# Side-chain chemistry at a minibinder interface

The target was a polymerase nucleotidyl transferase domain-containing protein from Microbacteriaceae.

Target sequence: MSEVIPVGEARAALTTTLRGFRSEPEDAEPVVIGSHRRPEAVLLPYAQYRALVDGRDDETADGSVQHLLPELRRLGGVIASLGRANHVADIRVFGSIARGDDHEASDVDLLVTPDRDASLFDLAQFEIDLEQLLGRPVDVVSARGLDPARDAAILAEATTL

Starting binder: SKKELISSAEGEYKGSKLILKPFQKELGEDIEYPFSMIVLKGDKIFIYDITFEVPKEKVSSRPEKELAKEFLKKIDKILELLQ

Co-folded model of the target and the binder:
């Protein structure tokens, strides 16, 4: 379980963190560093960094329309850590990205489950953090606000990261 | 024009309690959102009055979340000035 941790804690744990990255370079959780739960930096295993860069380079070199879902899944650990910092869990994507018909200008539509004590400010801040991370508009929708009959299509298409 | 209260919201940010009291007011082709953000820090109360305008065709179905986002983008600087 990762959270946004302060610089001093990240520095104190750096050797242990790098040892963990070395042991599980593809699966170790990224470390999100910041102050007052605001993300400022990410430590990730070099193999995961290469996967992000190679995924983008492959998309560009291929010349085909690239869909965002694989990139969101590669960022899943970071997104989950930002969610926990903002008191939301069970993060799923819906809309065009979930259907695979997204394009370069598509928004990111996320369905989340807020903790019992989460407020509108938590959802708003999560959107801000994700928009900074992803460089595109994000709409965070609470699962608690959905009507199973009216919103059945969203619930059916929503997929986990 | 007459302003009307939208749904208010409460929360916490960096140890301060936040209370959002947004209003809406029609202004020709625009909707104006005068709102107060109330920050409770210890025994002190700080009130910030902000007005935000959007064209009618771009009004969100959930304007309170968008207003909260706009205030949160400013809150770090406001809290820095209150130190």
């Amino acid at each position: 379980m990762s959270e946004v941790i302060p610089v001093g804690e990240a520095r104190a744990a750096l050797t242990t963190t790098l040892r963990g990255f070395r042991s599980e370079p593809e699966d170790a959780e990224p470390v999100v560093i910041g102050s007052h739960r605001r993300p400022e930096a990410v430590l990730l295993p070099y193999a995961q960094y290469r996967a992000l860069v190679d995924g983008r380079d492959d998309e560009t070199a291929d010349g085909s329309v690239q869909h965002l879902l694989p990139e969101l899944r590669r960022l899943g650990g970071v997104i989950a850590s930002l969610g926990r910092a903002n008191h939301v869990a069970d993060i799923r994507v819906f809309g065009s990205i979930a259907r695979g018909d997204d394009h370069e200008a598509s928004d990111v539509d996320l369905l989340v489950t807020p903790d019992r004590d989460a407020s509108l400010f938590d959802l708003a801040q999560f959107e801000i953090d994700l928009e900074q991370l992803l460089g595109r508009p994000v709409d965070v929708v609470s699962a608690r606000g959905l009507d199973p009959a009216r919103d059945a299509a969203i619930l059916a298409e929503a997929t986990t990261l | 024009s007459k302003k009307e209260l939208i749904s208010s919201a409460e929360g916490e940010y960096k140890g301060s309690k936040l209370i959002l009291k947004p209003f809406q007011k029609e202004l020709g082709e625009d909707i104006e959102y005068p709102f107060s953000m109330i920050v409770l820090k210890g025994d002190k109360i700080f009130i910030y009055d902000i007005t935000f305008e959007v064209p009618k065709e771009k009004v969100s179905s959930r304007p309170e979340k968008e207003l909260a986002k706009e205030f949160l983008k400013k809150i770090d600087k406001i809290l820095e000035l209150l130190q």

All structures were generated by a model, and the effects on binding were predicted from them rather than measured.

## The binder's helix and sheet around target Phe121

L72I, in the binder's second helix, ranked lower than the starting design, which remained the template. Leu72 lay against the target's helical residues Phe121, Ala124, Gln125 and Ile128, and isoleucine reached the same residues, but binder Met37 lost its contact with Phe121. Isoleucine is as hydrophobic as leucine but branches nearer the backbone, which may have disturbed the surrounding packing.

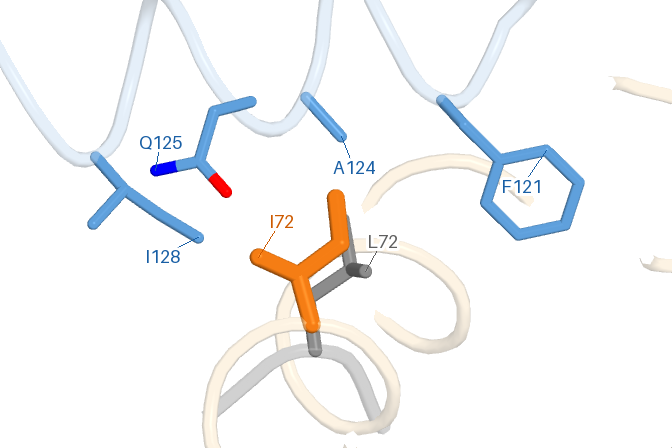
L72I beside target Phe121, Ala124, Gln125 and Ile128, with the old side chain in gray, the new one in orange and target residues in blue. Each close-up shows one of several predicted models, with close polar atoms joined by dashes; some don't hold up in repeat predictions, and the text doesn't count them.

E10F, in the first strand, made the design far less likely to bind, by the model. Binder Glu10 had only grazed target Ser119 and Phe121, and the mutant could not be placed on the target with confidence. A bulky ring may have been hard to fit at this edge, although such light contacts did not explain so large an effect.

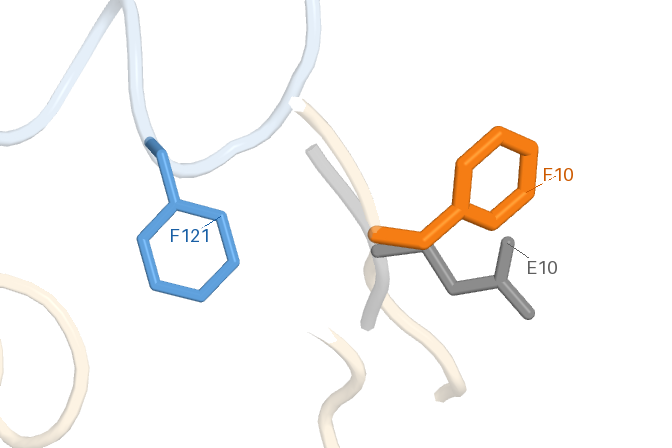
E10F, shown with target Phe121.

P22L, in the second strand, gave a better predicted binder and became the template. Neither proline nor leucine at this position touched the target consistently. Elsewhere, binder Ala9 and Phe71 came to rest against target Phe121, while Met37 lost touch with it. Proline lacks a backbone amide hydrogen and often fits poorly in a strand, so its replacement may have helped the sheet present other residues to the target.

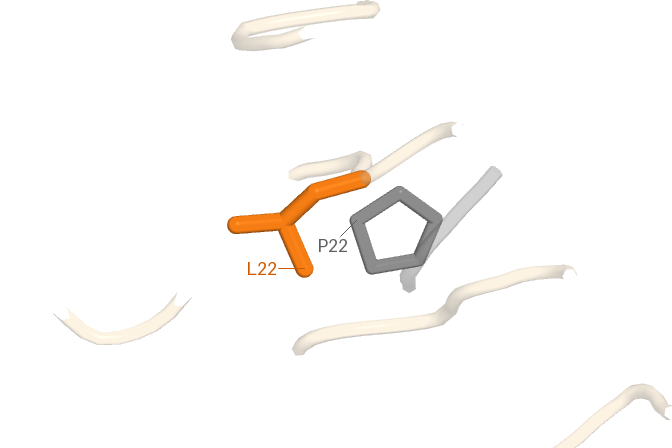
P22L, with no target residue near enough to be drawn.

K21E, next door in the same strand, ranked higher than the template and was carried forward, giving P22L+K21E. Binder Lys21 had made no consistent target contact, and glutamate only brushed target Phe121, but the binder settled into a new position. Its Ser7 gained a hydrogen bond to the backbone of target Leu120, its Leu20 met target Met1, and its Leu22 now reached Phe121.

In exchange, binder Glu10 lost a backbone hydrogen bond to target Ser119, while binder Leu18 and Glu64 parted from Phe121 and Leu120, respectively. The new glutamate formed no salt bridge with the target, so the benefit probably came from the rearrangement as a whole.

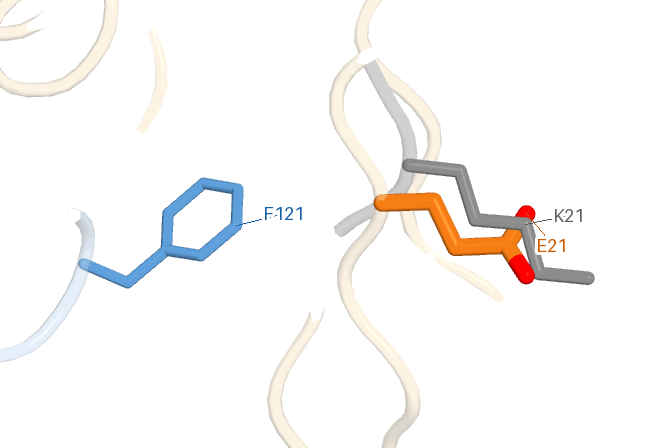
K21E near target Phe121, with the old binder laid onto the new pose.

L18V, also in the second strand, left predicted binding about the same and was not kept. Both leucine and the shorter valine leaned on target Met1, suggesting that a smaller hydrophobic side chain was enough for this contact.

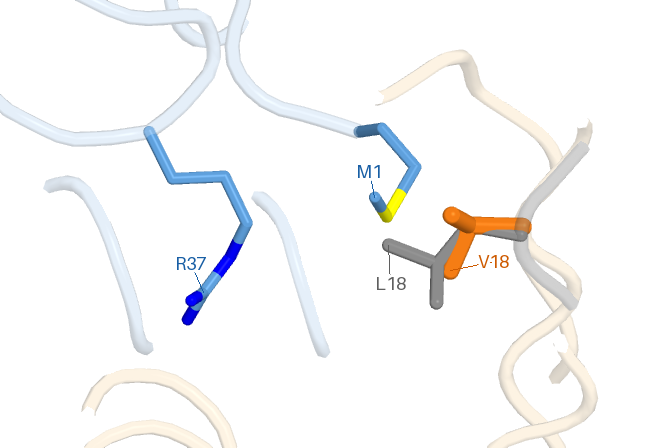
L18V, shown with target Met1 and Arg37.

## Charged positions on the second helix

K65E was predicted to weaken binding greatly. Binder Lys65 had done several jobs: it lay along target Leu120, Ala124 and Glu127, formed salt bridges with Glu127 and Asp139, and donated a hydrogen bond to the backbone of Val140. Lysine suits such a site because it carries a positive charge at the end of a long hydrocarbon stem. The mutant had no reliable bound arrangement, plausibly because glutamate was repelled by the target's acidic pair and could not donate the hydrogen bond.

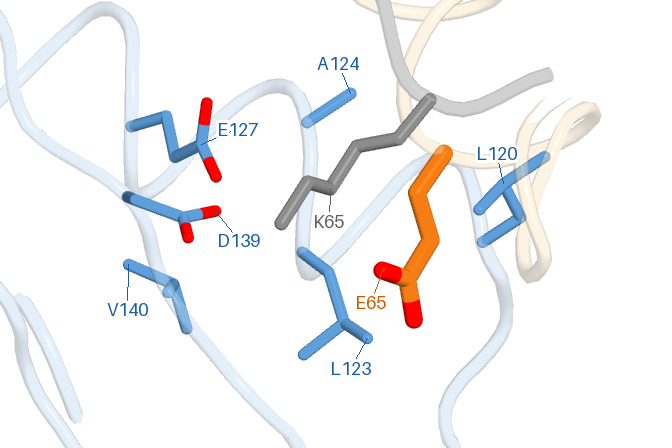
The K65E mutant laid onto the template's pose, with target Leu120, Leu123, Ala124, Glu127, Asp139 and Val140.

D76P, farther along the helix, ranked about level with the template, which stayed in place. Binder Asp76 had formed a salt bridge with target Arg37, whereas proline found no lasting partner, and binder Leu20 also lost contact with target Met1. The salt bridge apparently contributed little, as is common for ion pairs exposed to water. Proline usually strains a helix, yet no clear penalty appeared here.

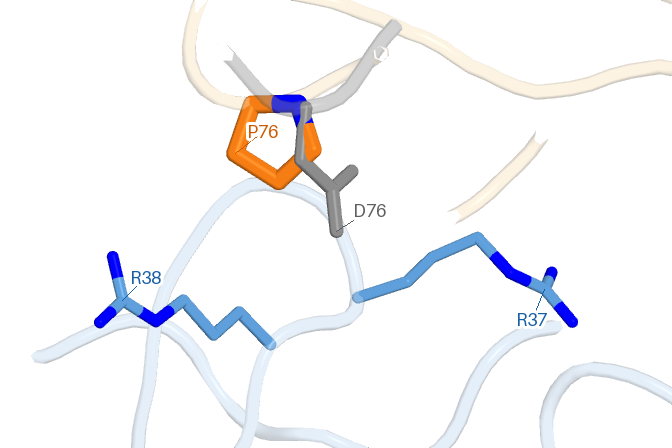
D76P, shown with target Arg37 and Arg38.

## The hydrophobic patch and its rim

L20R, in the second strand, produced a far poorer predicted binder. Binder Leu20 had nestled against target Met1 and Phe121, and with arginine there the model found no convincing complex. A long, charged side chain was probably ill suited to these nonpolar neighbours, which could offer little to replace the water it would shed.

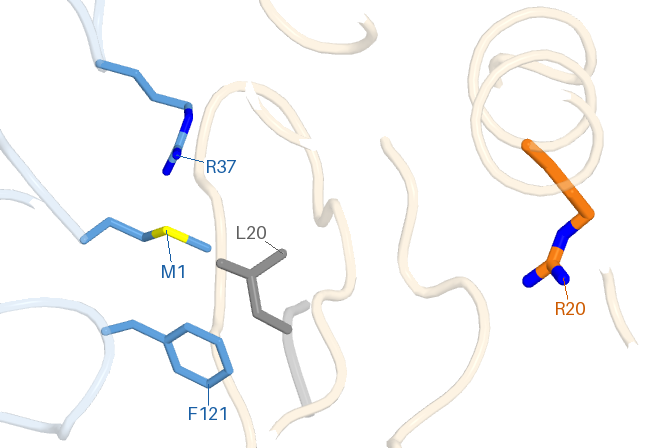
The L20R mutant laid onto the template's pose, with target Met1, Arg37 and Phe121.

L72I, now made on the P22L+K21E template, was about as likely to bind as that template, by the model, and was not adopted. Isoleucine retained leucine's contacts with target Ala124, Gln125 and Ile128 but no longer reached Phe121. The same mutation had lowered the rank of the starting design. Additional binder residues now touched Phe121, which may have made the exact shape at position 72 less critical.

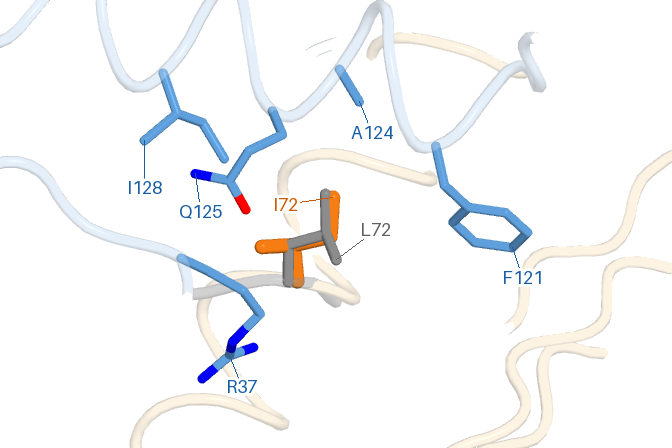
L72I, shown with target Arg37, Phe121, Ala124, Gln125 and Ile128.

S8T, in the first strand, made no appreciable difference to the ranking, so serine stayed. Both side chains only skimmed target Ser119 and Phe121. Threonine keeps the hydroxyl and adds a methyl group, which seemed to find neither an obstacle nor a useful surface.

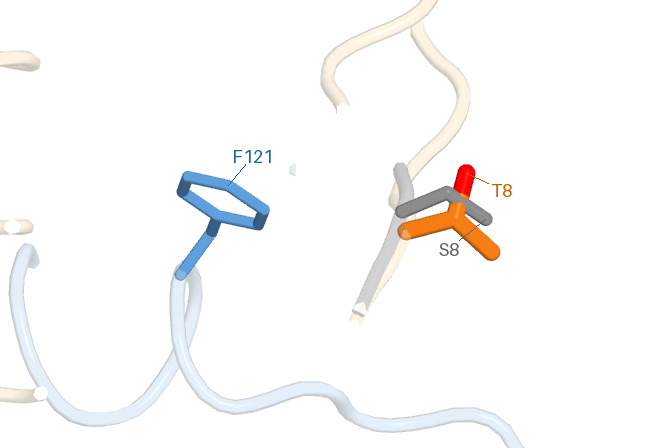
S8T, shown with target Phe121.

F35Y, in the third strand, ranked far lower. Binder Phe35 had pressed against target Phe121, but tyrosine made no sustained target contact and the binder moved. Its Ser7, Leu20 and Leu22 lost their respective links to target Leu120, Met1 and Phe121, while its Ala9 met Leu120 and its Leu18 met Phe121. Tyrosine differs only by a hydroxyl, so the likely cause was a polar group with too little room, or no hydrogen-bond partner, in a hydrophobic cluster.

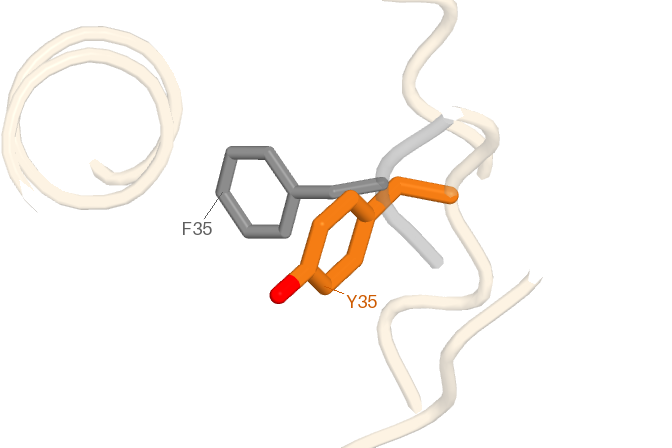
F35Y, with the old binder laid onto the new pose and no target residue near enough to be drawn.

## Along the target helix and the nearby arginines

K73D, in the binder's second helix, was predicted to weaken binding sharply. Lys73 had rested on target Ile128, which the short aspartate scarcely reached. A new salt bridge between binder Arg62 and target Asp139 did not compensate. Besides removing lysine's hydrocarbon stem, the mutation put a negative charge near target Glu131 and introduced a poor helix former, and any of these could have contributed.

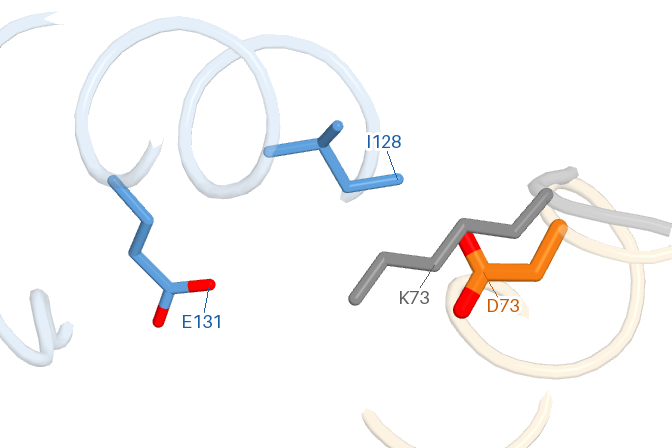
K73D, shown with target Ile128 and Glu131.

With K65V, the design became a poorer predicted binder. Valine kept the contact with target Leu120 but gave up the rest of lysine's packing, its salt bridges to Glu127 and Asp139, and its hydrogen bond to Val140. The binder shifted, trading sheet contacts as it had with F35Y, and its Arg62 paired with target Glu127. Valine cost less than glutamate had, consistent with an acidic site that favored a positive charge, made do with a neutral residue and repelled a negative one.

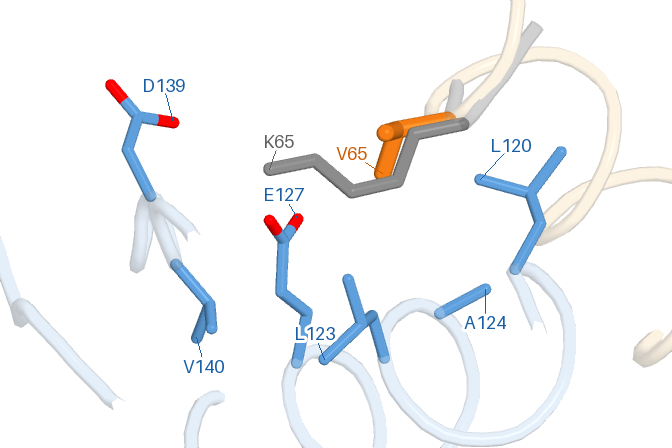
K65V, shown with target Leu120, Leu123, Ala124, Glu127, Asp139 and Val140.

L72K made binding much less likely, by the model. Lysine touched target Gln125 and formed a hydrogen bond with it, but lost leucine's contacts with Phe121, Ala124 and Ile128. Binder Lys65 and Lys69 also came away from target Ala124, and binder Leu20 from target Met1. The new hydrogen bond appeared to be a poor exchange for covering the nonpolar face of the target helix.

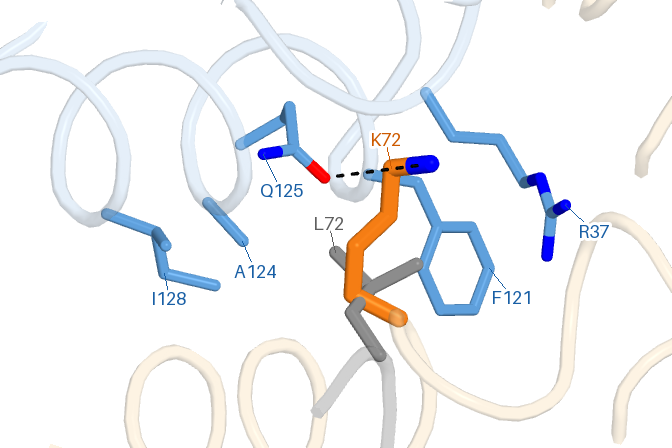
L72K, shown with target Arg37, Phe121, Ala124, Gln125 and Ile128.

S7Y, in the first strand, ranked far below the template. Binder Ser7 had formed a hydrogen bond to the backbone of target Leu120, whereas tyrosine simply lay against that residue. The binder was displaced: its Ala9 and Leu22 left target Phe121 and its Leu20 left Met1, although its Leu18 and Glu64 regained Phe121 and Leu120, respectively. Both side chains carry a hydroxyl, but the large ring probably prevented the close approach that serine allowed.

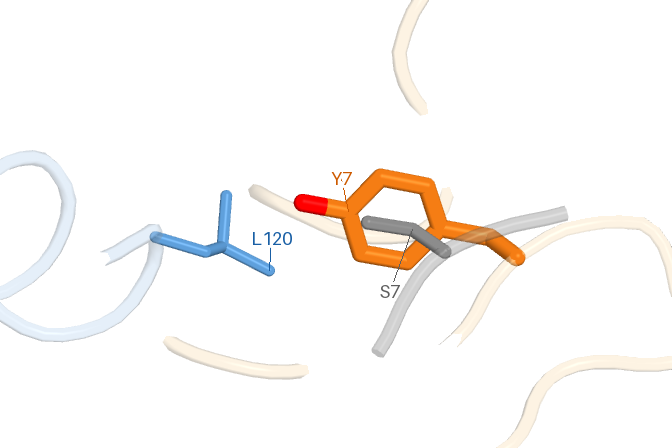
S7Y near target Leu120, with the old binder laid onto the new pose.

After D76S, in the second helix, predicted binding was essentially unchanged, and the template was retained. Aspartate's salt bridge with target Arg37 gave way to a hydrogen bond between serine and target Arg38, and binder Leu20 lost contact with target Met1. Together with D76P, this suggested that neither a negative charge at position 76 nor that Met1 contact was essential.

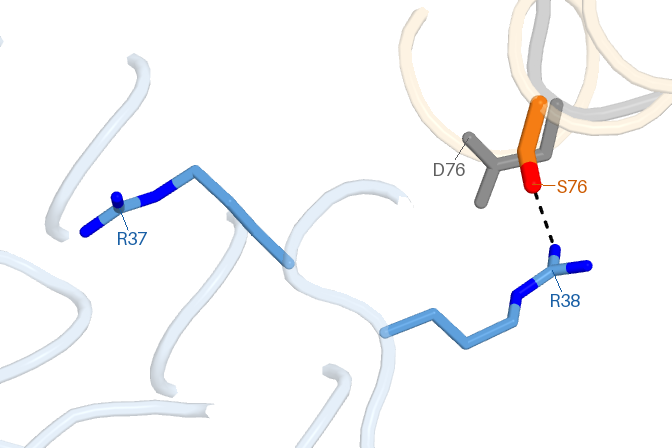
D76S, shown with target Arg37 and Arg38.

L72F yielded a much poorer predicted binder. Leucine had fitted among target Phe121, Ala124, Gln125 and Ile128, but the phenylalanine mutant could not be docked with any certainty. The rigid ring was probably too large for the space. Taken with the isoleucine and lysine mutants, this pointed to a site selective for size and shape as well as hydrophobicity.

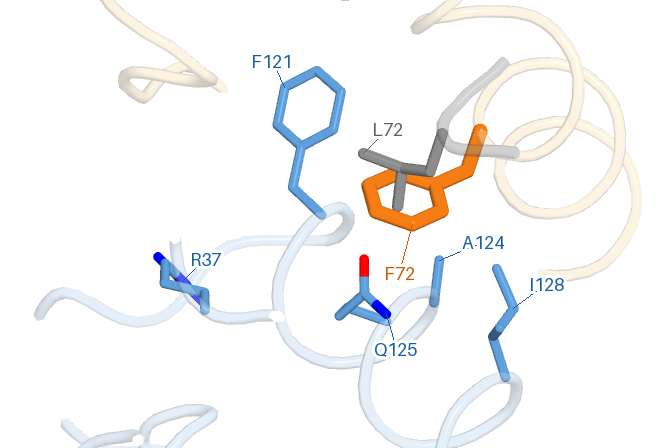
L72F, shown with target Arg37, Phe121, Ala124, Gln125 and Ile128.

## The whole interface

The best design was P22L+K21E, which ranked far higher than the start and had a confidently predicted interface.

Final binder: SKKELISSAEGEYKGSKLILELFQKELGEDIEYPFSMIVLKGDKIFIYDITFEVPKEKVSSRPEKELAKEFLKKIDKILELLQ

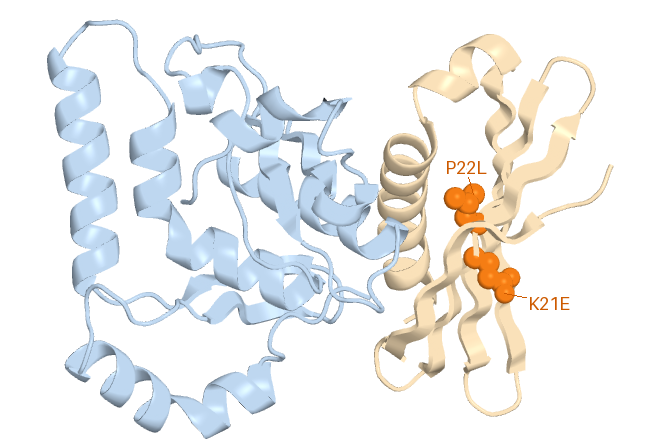
The final complex, with the target in pale blue, the binder in pale orange and the side chains changed by P22L+K21E as orange spheres.

The predictions favored a binder that surrounded target Phe121 with nonpolar side chains: Ala9, Leu20, Leu22 and Phe35 from the sheet, and Ala68, Phe71 and Leu72 from the second helix. Leucine was the most dependable choice at position 72, with isoleucine matching it only in the later template. In the second strand, leucine was preferred to proline at 22 and glutamate to lysine at 21, probably for how they seated the sheet.

Around that cluster, the model favored a small hydrogen-bonding serine at binder position 7, a lysine at 65 to meet target Glu127 and Asp139, and a long side chain such as lysine at 73 to cover target Ile128. Binder Lys69 also paired with target Glu127 and Glu131, although it was never varied. Binder positions 8, 18 and 76 tolerated the replacements tried.

The predictions argued against positive charge at binder positions 20 and 72, an added hydroxyl at 35, aromatic bulk at 7, 10 and 72, loss of the positive charge at 65, and acidic residues at 65 or 73, where the binder faced the target's own negative charges.